Tuning a nanobody against a DUF3883 protein from Priestia megaterium

The starting design was a 120-residue nanobody that sat against its target using all three CDR loops and part of its framework. The target was a DUF3883 domain-containing protein from Priestia megaterium, possibly just one domain of it.

Target sequence: MGFNGEILVLNCEKQDLINHGRPDLAEQVVHTSVIEGDGAGFNTLSFTPHGEPKFIEVKTTTGGKGTPFTMTLNEVAFSEIHANHYYLYRLYNYNRIMNSGELYILEGDISRERELLATQFRVY

Starting nanobody: QVQLQESGGGSVQAGGSLRLSCVASGSIRSIYLMDWYRQAPGKQRELVAGISSGGSTNYGDFVKGRFTISRDNAKNTVYLQMDSLKPEDTAVYYCAAIIRTLSGEVGQYWGHGTQVTVSS

Folding the sequences together gives this model.
């Protein structure tokens, strides 16, 4: 579910860059790997039409716009540190058959945009 | 196989200046973001400055115009010019980057850090 939504967003980002006359940037749009430990905290690299990197975390749900989602501490920290380049794309009402959904975007520091409730802890 | 190497740290009196460098090496196709962070004993790591591949810069609020980040793309190097240093700037300074490798993978990489000590 989440991977197909990530690919939908990736393809939309590529097409948007092509539509803005930047096929050179569209070629560089990529789904990133999750690295354990000190991972990047985002799953899609895209660009503004002016060439600035966009670090995108895609969160997909078949539920409605108000469906809660989780973030790792790495993802929250990444959004705080790189607020000028961070985007959370919430893909909701996702339809697996049509590979379609609706999108809202949170930009910047997620801790400023939403109330966070801790749900999981690592014990040492 | 990506490595970040910081240099230029050391001791300086308050009001002085230092210039930090960070060189990225290894299997690098593109560098999208290069940052400087710092961590003082007992404190959380915090952003000092960052520069994107497009040239956009970001600074931590505490910098207040005292530091300047710059880059040399031909050398895969980022610099931090630190002026008007204060004792509270004493910390280990870390380089970090978002890098696409030659295999096409994109990830975040960290250097080992360089000590900056500012005495009153």
């Amino acid at each position: 579910m989440g991977f197909n939504g990530e690919i939908l967003v990736l393809n939309c980002e590529k097409q948007d860059l092509i539509n803005h006359g930047r096929p050179d940037l569209a070629e560089q749009v990529v789904h990133t790997s999750v690295i354990e430990g000190d991972g990047a905290g985002f799953n899609t690299l895209s660009f503004t039409p002016h060439g600035e990197p966009k670090f995108i975390e895609v969160k997909t749900t078949t539920g409605g716009k108000g469906t809660p989602f989780t973030m790792t501490l790495n993802e929250v920290a990444f959004s705080e540190i790189h607020a000028n380049h961070y985007y959370l794309y919430r893909l909701y009402n996702y339809n697996r058959i049509m590979n379609s959904g609706e999108l809202y975007i949170l930009e910047g520091d997620i801790s400023r945009e939403r109330e966070l409730l801790a749900t999981q802890f690592r014990v040492y | 196989q990506v490595q970040l190497q910081e240099s230029g740290g050391g001791s300086v009196q308050a009001g002085g200046s230092l210039r930090l460098s960070c060189v990225a090496s290894g299997s690098i196709r593109s560098i999208y973001l290069m940052d400087w962070y710092r961590q003082a004993p007992g404190k959380q790591r915090e952003l000092v400055a960052g520069i994107s591949s497009g040239g956009s810069t970001n600074y931590g609020d505490f910098v207040k115009g005292r530091f300047t980040i710059s880059r040399d793309n031909a050398k895969n190097t980022v610099y931090l010019q630190m002026d008007s240093l204060k004792p509270e700037d004493t910390a280990v300074y870390y380089c970090a980057a978002i890098i696409r490798t030659l295999s096409g993978e994109v990830g975040q990489y960290w250097g080992h850090g360089t000590q900056v000590t500012v005495s009153s």

All structures and effects here were computed by modelling the complexes, and none was measured. Residues are numbered sequentially along each chain, without an antibody numbering scheme.

In CDR1, the binder's Tyr32 lay on the target's strand residues Leu45 and Phe47, Leu33 met Phe55 and His82, and Asp35 hydrogen-bonded to His82. Framework residues Tyr37 and Leu47 rested on the target's helical Ile81, while Ser52 in CDR2 bonded to its Glu52. From CDR3, Ile98 reached the target's Phe42 and Phe55, Arg100 its Gln28, Val106 its Val30, Thr32 and Leu45, and Gln108 its Ala40. Each candidate was built on the best design so far, called the parent.

It was through L33Y and E105V that the binder was first modified, and its predicted affinity held steady. In CDR1, Tyr33 kept the leucine's contacts with the target's Phe55 and His82 and also reached His85. In CDR3, Val105 only grazed the target's Ser33, as the glutamate had, while the binder's Gln108 slipped off Ala40. There seemed to be room for a ring at position 33, but the parent was kept.

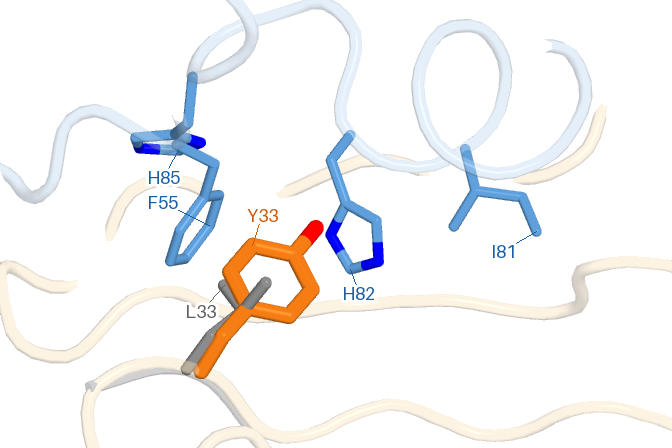
L33Y beside the target's Phe55, Ile81, His82 and His85, with the old side chain gray, the new one orange and target residues blue. Here and below, any dashes link polar atoms that lie close in one sampled model; the text goes by what most predictions agree on, which may be fewer bonds.

Basically, S56D pushed predicted binding sharply upward. The CDR2 serine had brushed the target's Glu52 and His85, and the aspartate brushed Asn84 and His85. Elsewhere, the binder's Tyr32 gained packing on Phe55, and its Asp35 on His82. A carboxylate could suit the hydrogen-bond donors of asparagine and histidine, though such faint contacts hardly explain so large a gain. This became the parent.

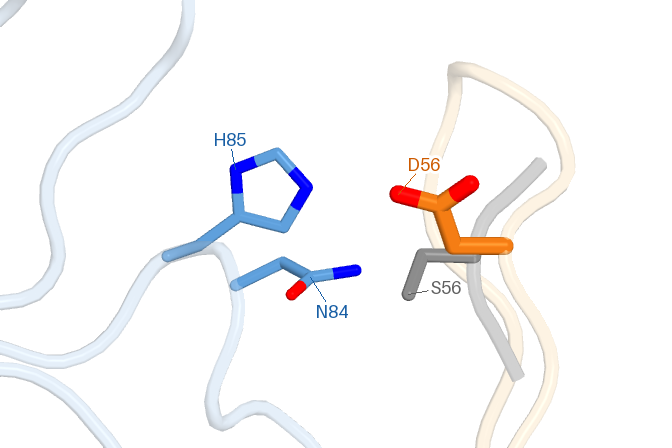
S56D near the target's Asn84 and His85, with the old binder laid onto the new pose.

With G107R, the binder was expected to hold the target less avidly. The CDR3 glycine had no lasting contact, whereas the arginine lay against the target's Ile35, and the binder's Asp56 gained a hydrogen bond to Asn84. Those additions do not account for the decline. Perhaps the loop needed the backbone freedom of glycine, which was retained.

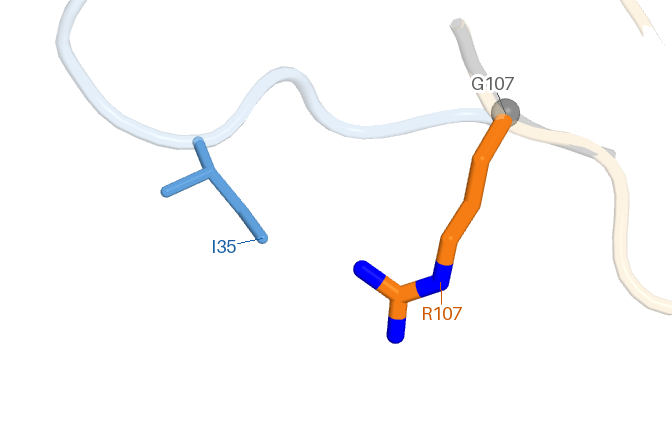
G107R next to the target's Ile35.

Computed for D35L with G107I: far weaker binding, with no reliable placement on the target. In the parent, the binder's Asp35 both packed against and hydrogen-bonded to the target's His82, and a leucine side chain cannot make that bond. Isoleucine also put a branched side chain where CDR3 had a glycine. Either could have done the damage, and both were dropped.

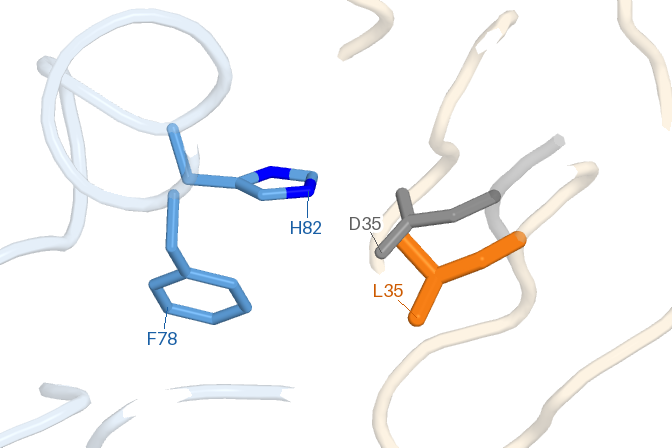
D35L with the target's Phe78 and His82.

G50N, set against the parent, was predicted to be much weaker. Like the glycine, this CDR2 asparagine only skimmed the target's Ile81 and His82, but the whole binder shifted. Its Leu33 left Phe78, Asp35 stopped packing on His82, and Asn58 lost a bond to the Ile81 backbone. The binder's Tyr37 and Ser52 found contacts with Ile81 and Glu52, but Asp56 came close to the similarly charged Glu52. There was probably too little room for a side chain, and Gly50 stayed.

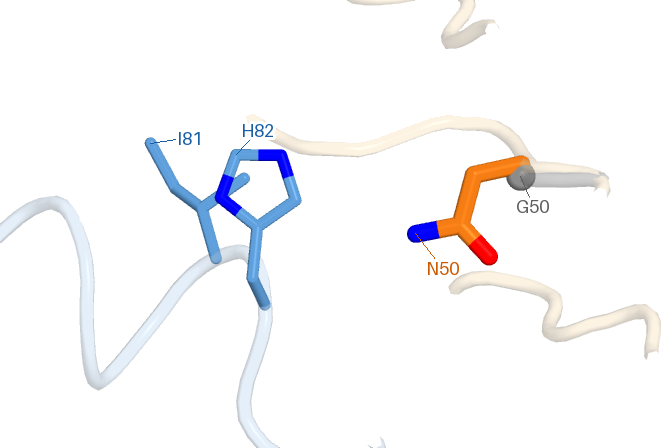
G50N by the target's Ile81 and His82, with the old binder laid onto the new pose.

Following Y32S and D35L, the binder was modelled as binding far less tightly, and it had no dependable pose. Its Tyr32 had covered the target's Leu45, Phe47 and Phe55, a greasy patch that a small polar serine would leave largely bare. The leucine again removed the group that bonded to the target's His82. The two CDR1 losses could not be separated, and neither replacement was kept.

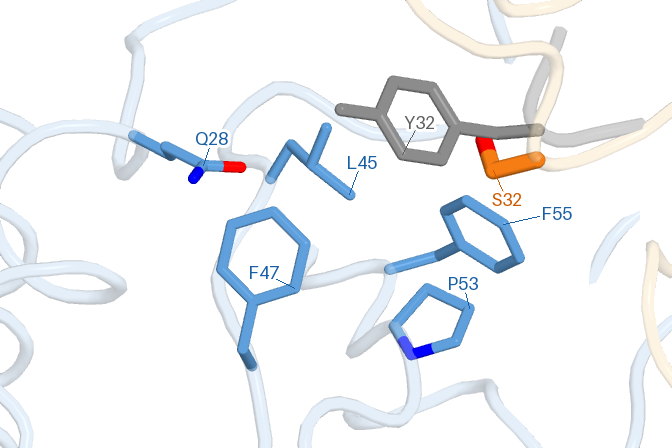
Y32S with the target's Gln28, Leu45, Phe47, Pro53 and Phe55.

The replacements S52T and R100D came next, and predicted affinity fell steeply, leaving the pose uncertain. The binder's Ser52 had only a glancing contact with the target's His85, and threonine added a methyl group there. Its Arg100 had lain along the target's Gln28 and bonded to that residue's backbone. A short, negative aspartate seems a poor substitute, although the threonine may have contributed. The parent stood.

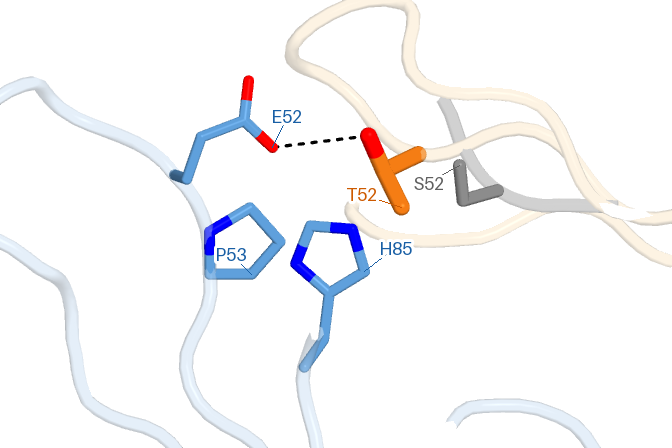
S52T near the target's Glu52, Pro53 and His85.

Together, Y59V and Q108R pushed computed binding upward. Position 59 in CDR2 just grazed the target's Ile81 before and after. In CDR3, Arg108 kept the glutamine's packing and backbone hydrogen bond at the target's Ala40, and its longer chain also reached Ile35. The binder's Asp56 bonded to Asn84, and its Asn58 traded the backbone of Ile81 for that of Glu80. The arginine's reach is a plausible cause, but it was not tested alone. Both replacements entered the parent.

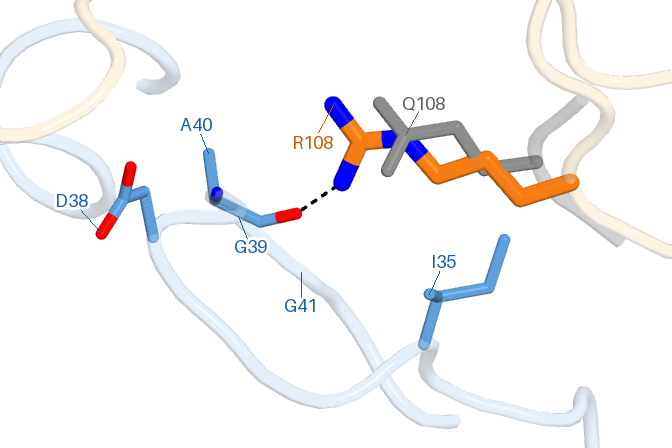
Q108R among the target's Ile35, Asp38, Gly39, Ala40 and Gly41.

With Y32W, the model had the binder gripping far less avidly. Tyrosine had spanned the target's Leu45, Phe47 and Phe55, but tryptophan held only Leu45, and the binder's Ser52 lost a hydrogen bond to His85. As the only replacement, it showed that being aromatic was not enough here. The larger double ring apparently could not settle into the same space, so Tyr32 remained.

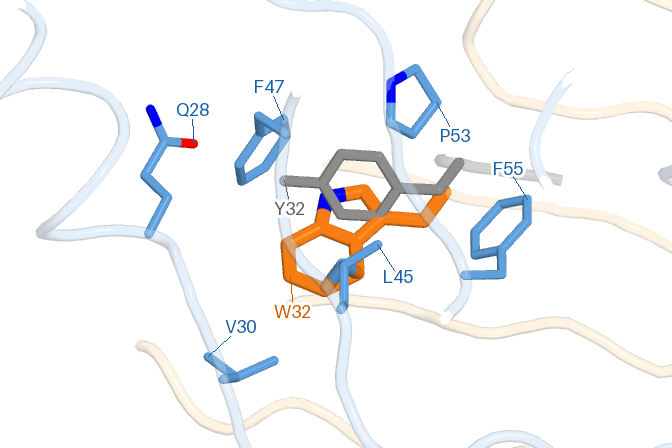
Y32W with the target's Gln28, Val30, Leu45, Phe47, Pro53 and Phe55.

For G50H with R108V, the calculation gave much weaker binding and no trustworthy pose. Histidine placed a ring where the binder's glycine had sat close to the target's Ile81 and His82, and where asparagine had already fared badly. Valine lacked the length and the hydrogen-bonding side chain that Arg108 had brought to the target's Ile35 and Ala40. Both were plausible liabilities, and both were discarded.

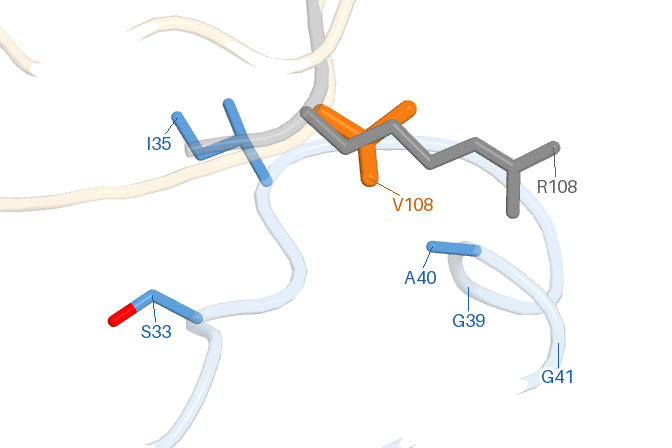
R108V with the target's Ser33, Ile35, Gly39, Ala40 and Gly41.

V59L plus I98L versus the parent: equivalent in predicted binding. The binder's Leu59 lightly touched the target's Glu80 as well as Ile81, and Leu98 in CDR3 rested on Phe42 just as isoleucine had. These swaps between similar hydrophobic side chains left the interface much as it was, and the parent did not change.

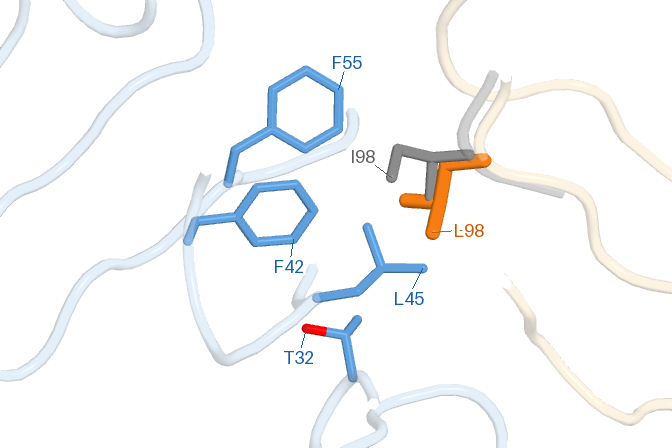
I98L with the target's Thr32, Phe42, Leu45 and Phe55.

After Y32V and R108W, the binder was predicted to bind much less tightly. Its Val32 met the target's Pro53 and Phe55 but gave up Leu45 and Phe47. Trp108 lay on the target's Thr32, Ala40 and Phe42, without the arginine's backbone bond or its contact with Ile35. The binder's Arg100 added a bond to Gln28. The new contacts apparently could not repay those surrendered, and the pair was set aside.

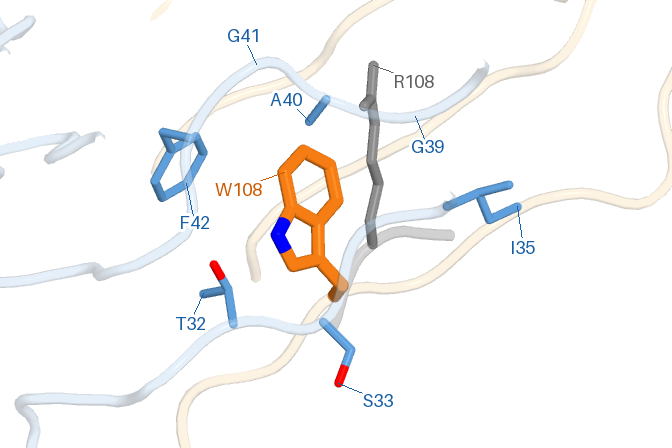
R108W among the target's Thr32, Ser33, Ile35, Gly39, Ala40, Gly41 and Phe42.

The binder was then modified through D35R and V59L, and its computed affinity plunged, with no convincing pose. Arginine put a long, positive side chain where the short, negative Asp35 had bonded to the target's His82. Since Leu59, at the margin by the target's Ile81, had been tolerated in an earlier pairing, the arginine was the likelier culprit. Neither was carried forward.

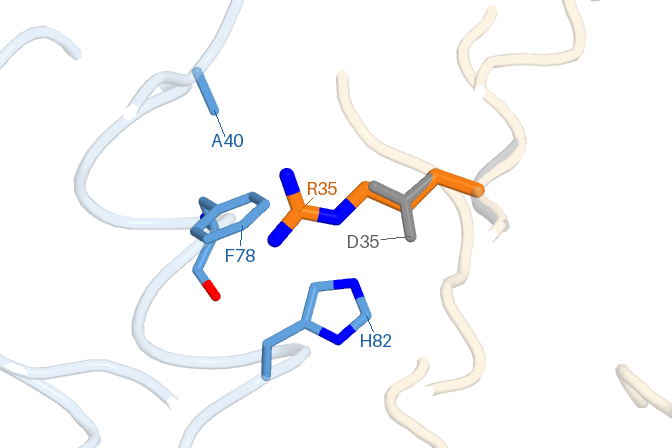
D35R near the target's Ala40, Phe78 and His82, with the variant laid onto the earlier design's pose.

D56P and R100G moved predicted binding downward. The binder's Pro56 still lay against the target's Asn84 but could not make the aspartate's hydrogen bonds to Asn84 and His85. Gly100 let go of the target's Gln28, which bonded to the binder's Arg29 and Tyr32 instead. Tyr32 left Phe55 and Val106 left Leu45, although Ser52 picked up Phe55. Either lost polar anchor could have mattered, and the parent was retained.

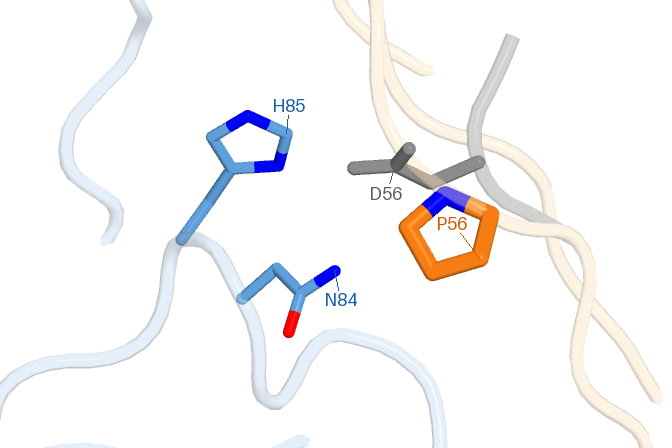
D56P beside the target's Asn84 and His85.

With G54S and T57N, both in CDR2, the binder was expected to bind more avidly. Gly54 had made no lasting contact, while the serine hydrogen-bonded to the target's His85. Position 57 stayed clear of the target as either residue, and the binder's Asp56 lost its bond to Asn84. A small hydroxyl reaching the histidine is the most visible explanation, though Asn57 might have helped shape the loop. This pair joined the parent.

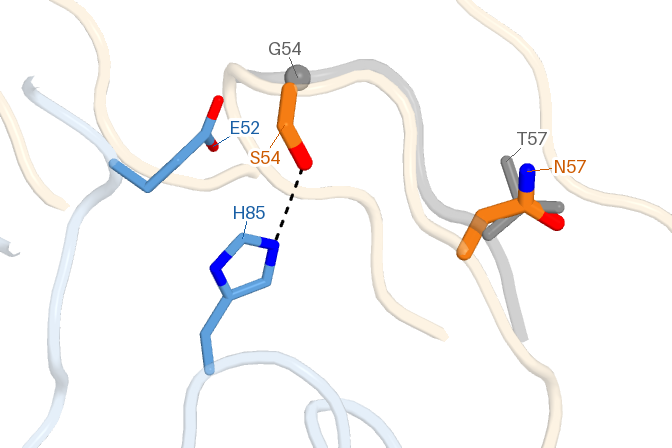
G54S and T57N with the target's Glu52 and His85.

Computed for I98L alone: essentially unaltered binding. The leucine kept the isoleucine's contact with the target's Phe42 and added Leu45. The binder's Asp56 regained its bond to Asn84, while its Leu33 came off His82. This hydrophobic spot seemed to accept either isomer, and the parent kept Ile98.

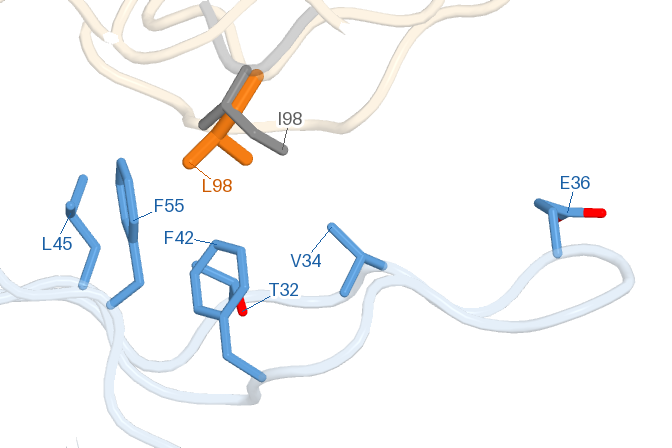
I98L with the target's Thr32, Val34, Glu36, Phe42, Leu45 and Phe55.

Compared with the parent, R100N with V106I was weaker in the model. The binder's shorter Asn100 scarcely reached the target's Gln28 and lost the backbone bond. Ile106 kept the target's Val30 and added Gln28 and Ile35, but left Leu45. The binder's Tyr32 again exchanged Phe55 for a bond to Gln28. New contacts from its Gln44 to Arg122 and Asp56 to Asn84 evidently did not compensate, and both replacements were dropped.

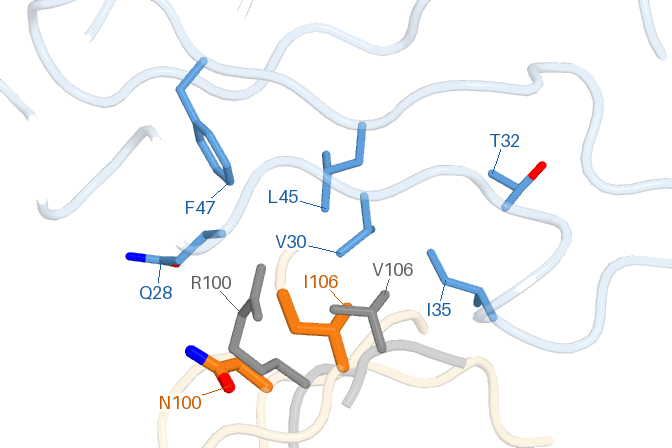
V106I and R100N with the target's Gln28, Val30, Thr32, Ile35, Leu45 and Phe47.

Following S54V and R100L, the binder was predicted to bind less tightly. Its Val54 merely brushed the target's Glu52 and His85, lacking serine's hydroxyl, and Leu100 lay on Gln28 without the backbone bond. The binder's Asp56 and Arg108 gained packing on His85 and Ala40, but Val106 left Leu45, and Tyr32 once more left Phe55 and bonded to Gln28. That recurring exchange suggests Arg100 helped keep the tyrosine in place. The parent was kept.

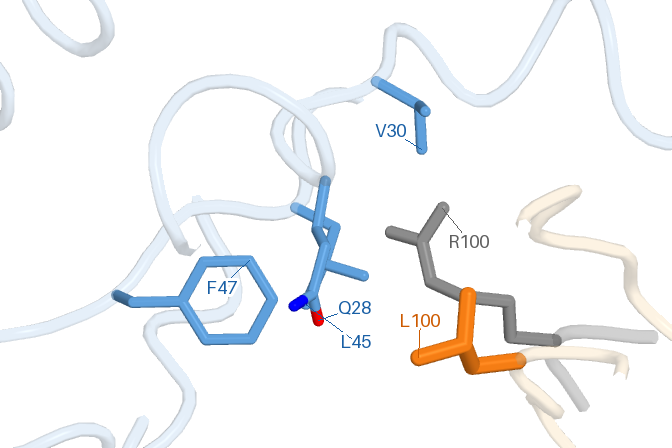
R100L with the target's Gln28, Val30, Leu45 and Phe47.

The best design overall carried G54S, S56D, T57N, Y59V and Q108R. It was predicted to bind far better than the start, with a confidently modelled interface.

Best design: QVQLQESGGGSVQAGGSLRLSCVASGSIRSIYLMDWYRQAPGKQRELVAGISSSGDNNVGDFVKGRFTISRDNAKNTVYLQMDSLKPEDTAVYYCAAIIRTLSGEVGRYWGHGTQVTVSS

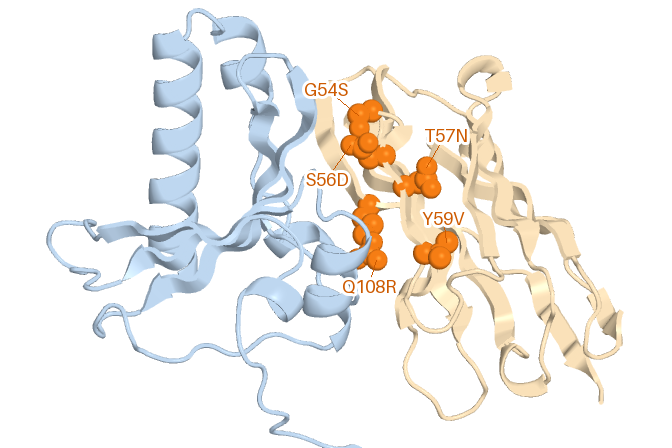
The whole final complex, with the target pale blue, the binder pale orange and side chains that differ from the start as orange spheres.

The predictions favored a binder that covered the target's hydrophobic patches with side chains of the right size. That meant tyrosine at binder position 32 across Leu45, Phe47 and Phe55, and isoleucine or leucine at 98 on Phe42. In the best design, the binder's Leu33 also covered Phe55, Phe78 and His82, its Leu47 lay on the helix at Ala77, Phe78 and Ile81, and its Val106 met Val30 and Leu45.

Around those patches, the models favored polar partners. The binder's Asp35 bonded to the target's His82, and Ser52, Ser54 and Asp56 gathered at His85, with Asp56 giving the clearest individual gain. Asn58, Arg100 and Arg108 bonded to the target's backbone at Glu80, Gln28 and Gly39, respectively. Every candidate that replaced Asp35, Arg100 or Arg108 fared worse, though always alongside another replacement.

The predictions argued against adding side chains at the binder's Gly50 or Gly107, enlarging or shrinking Tyr32, and trading those hydrogen bonds for hydrophobic contact. Touching more of the target did not by itself improve modelled binding.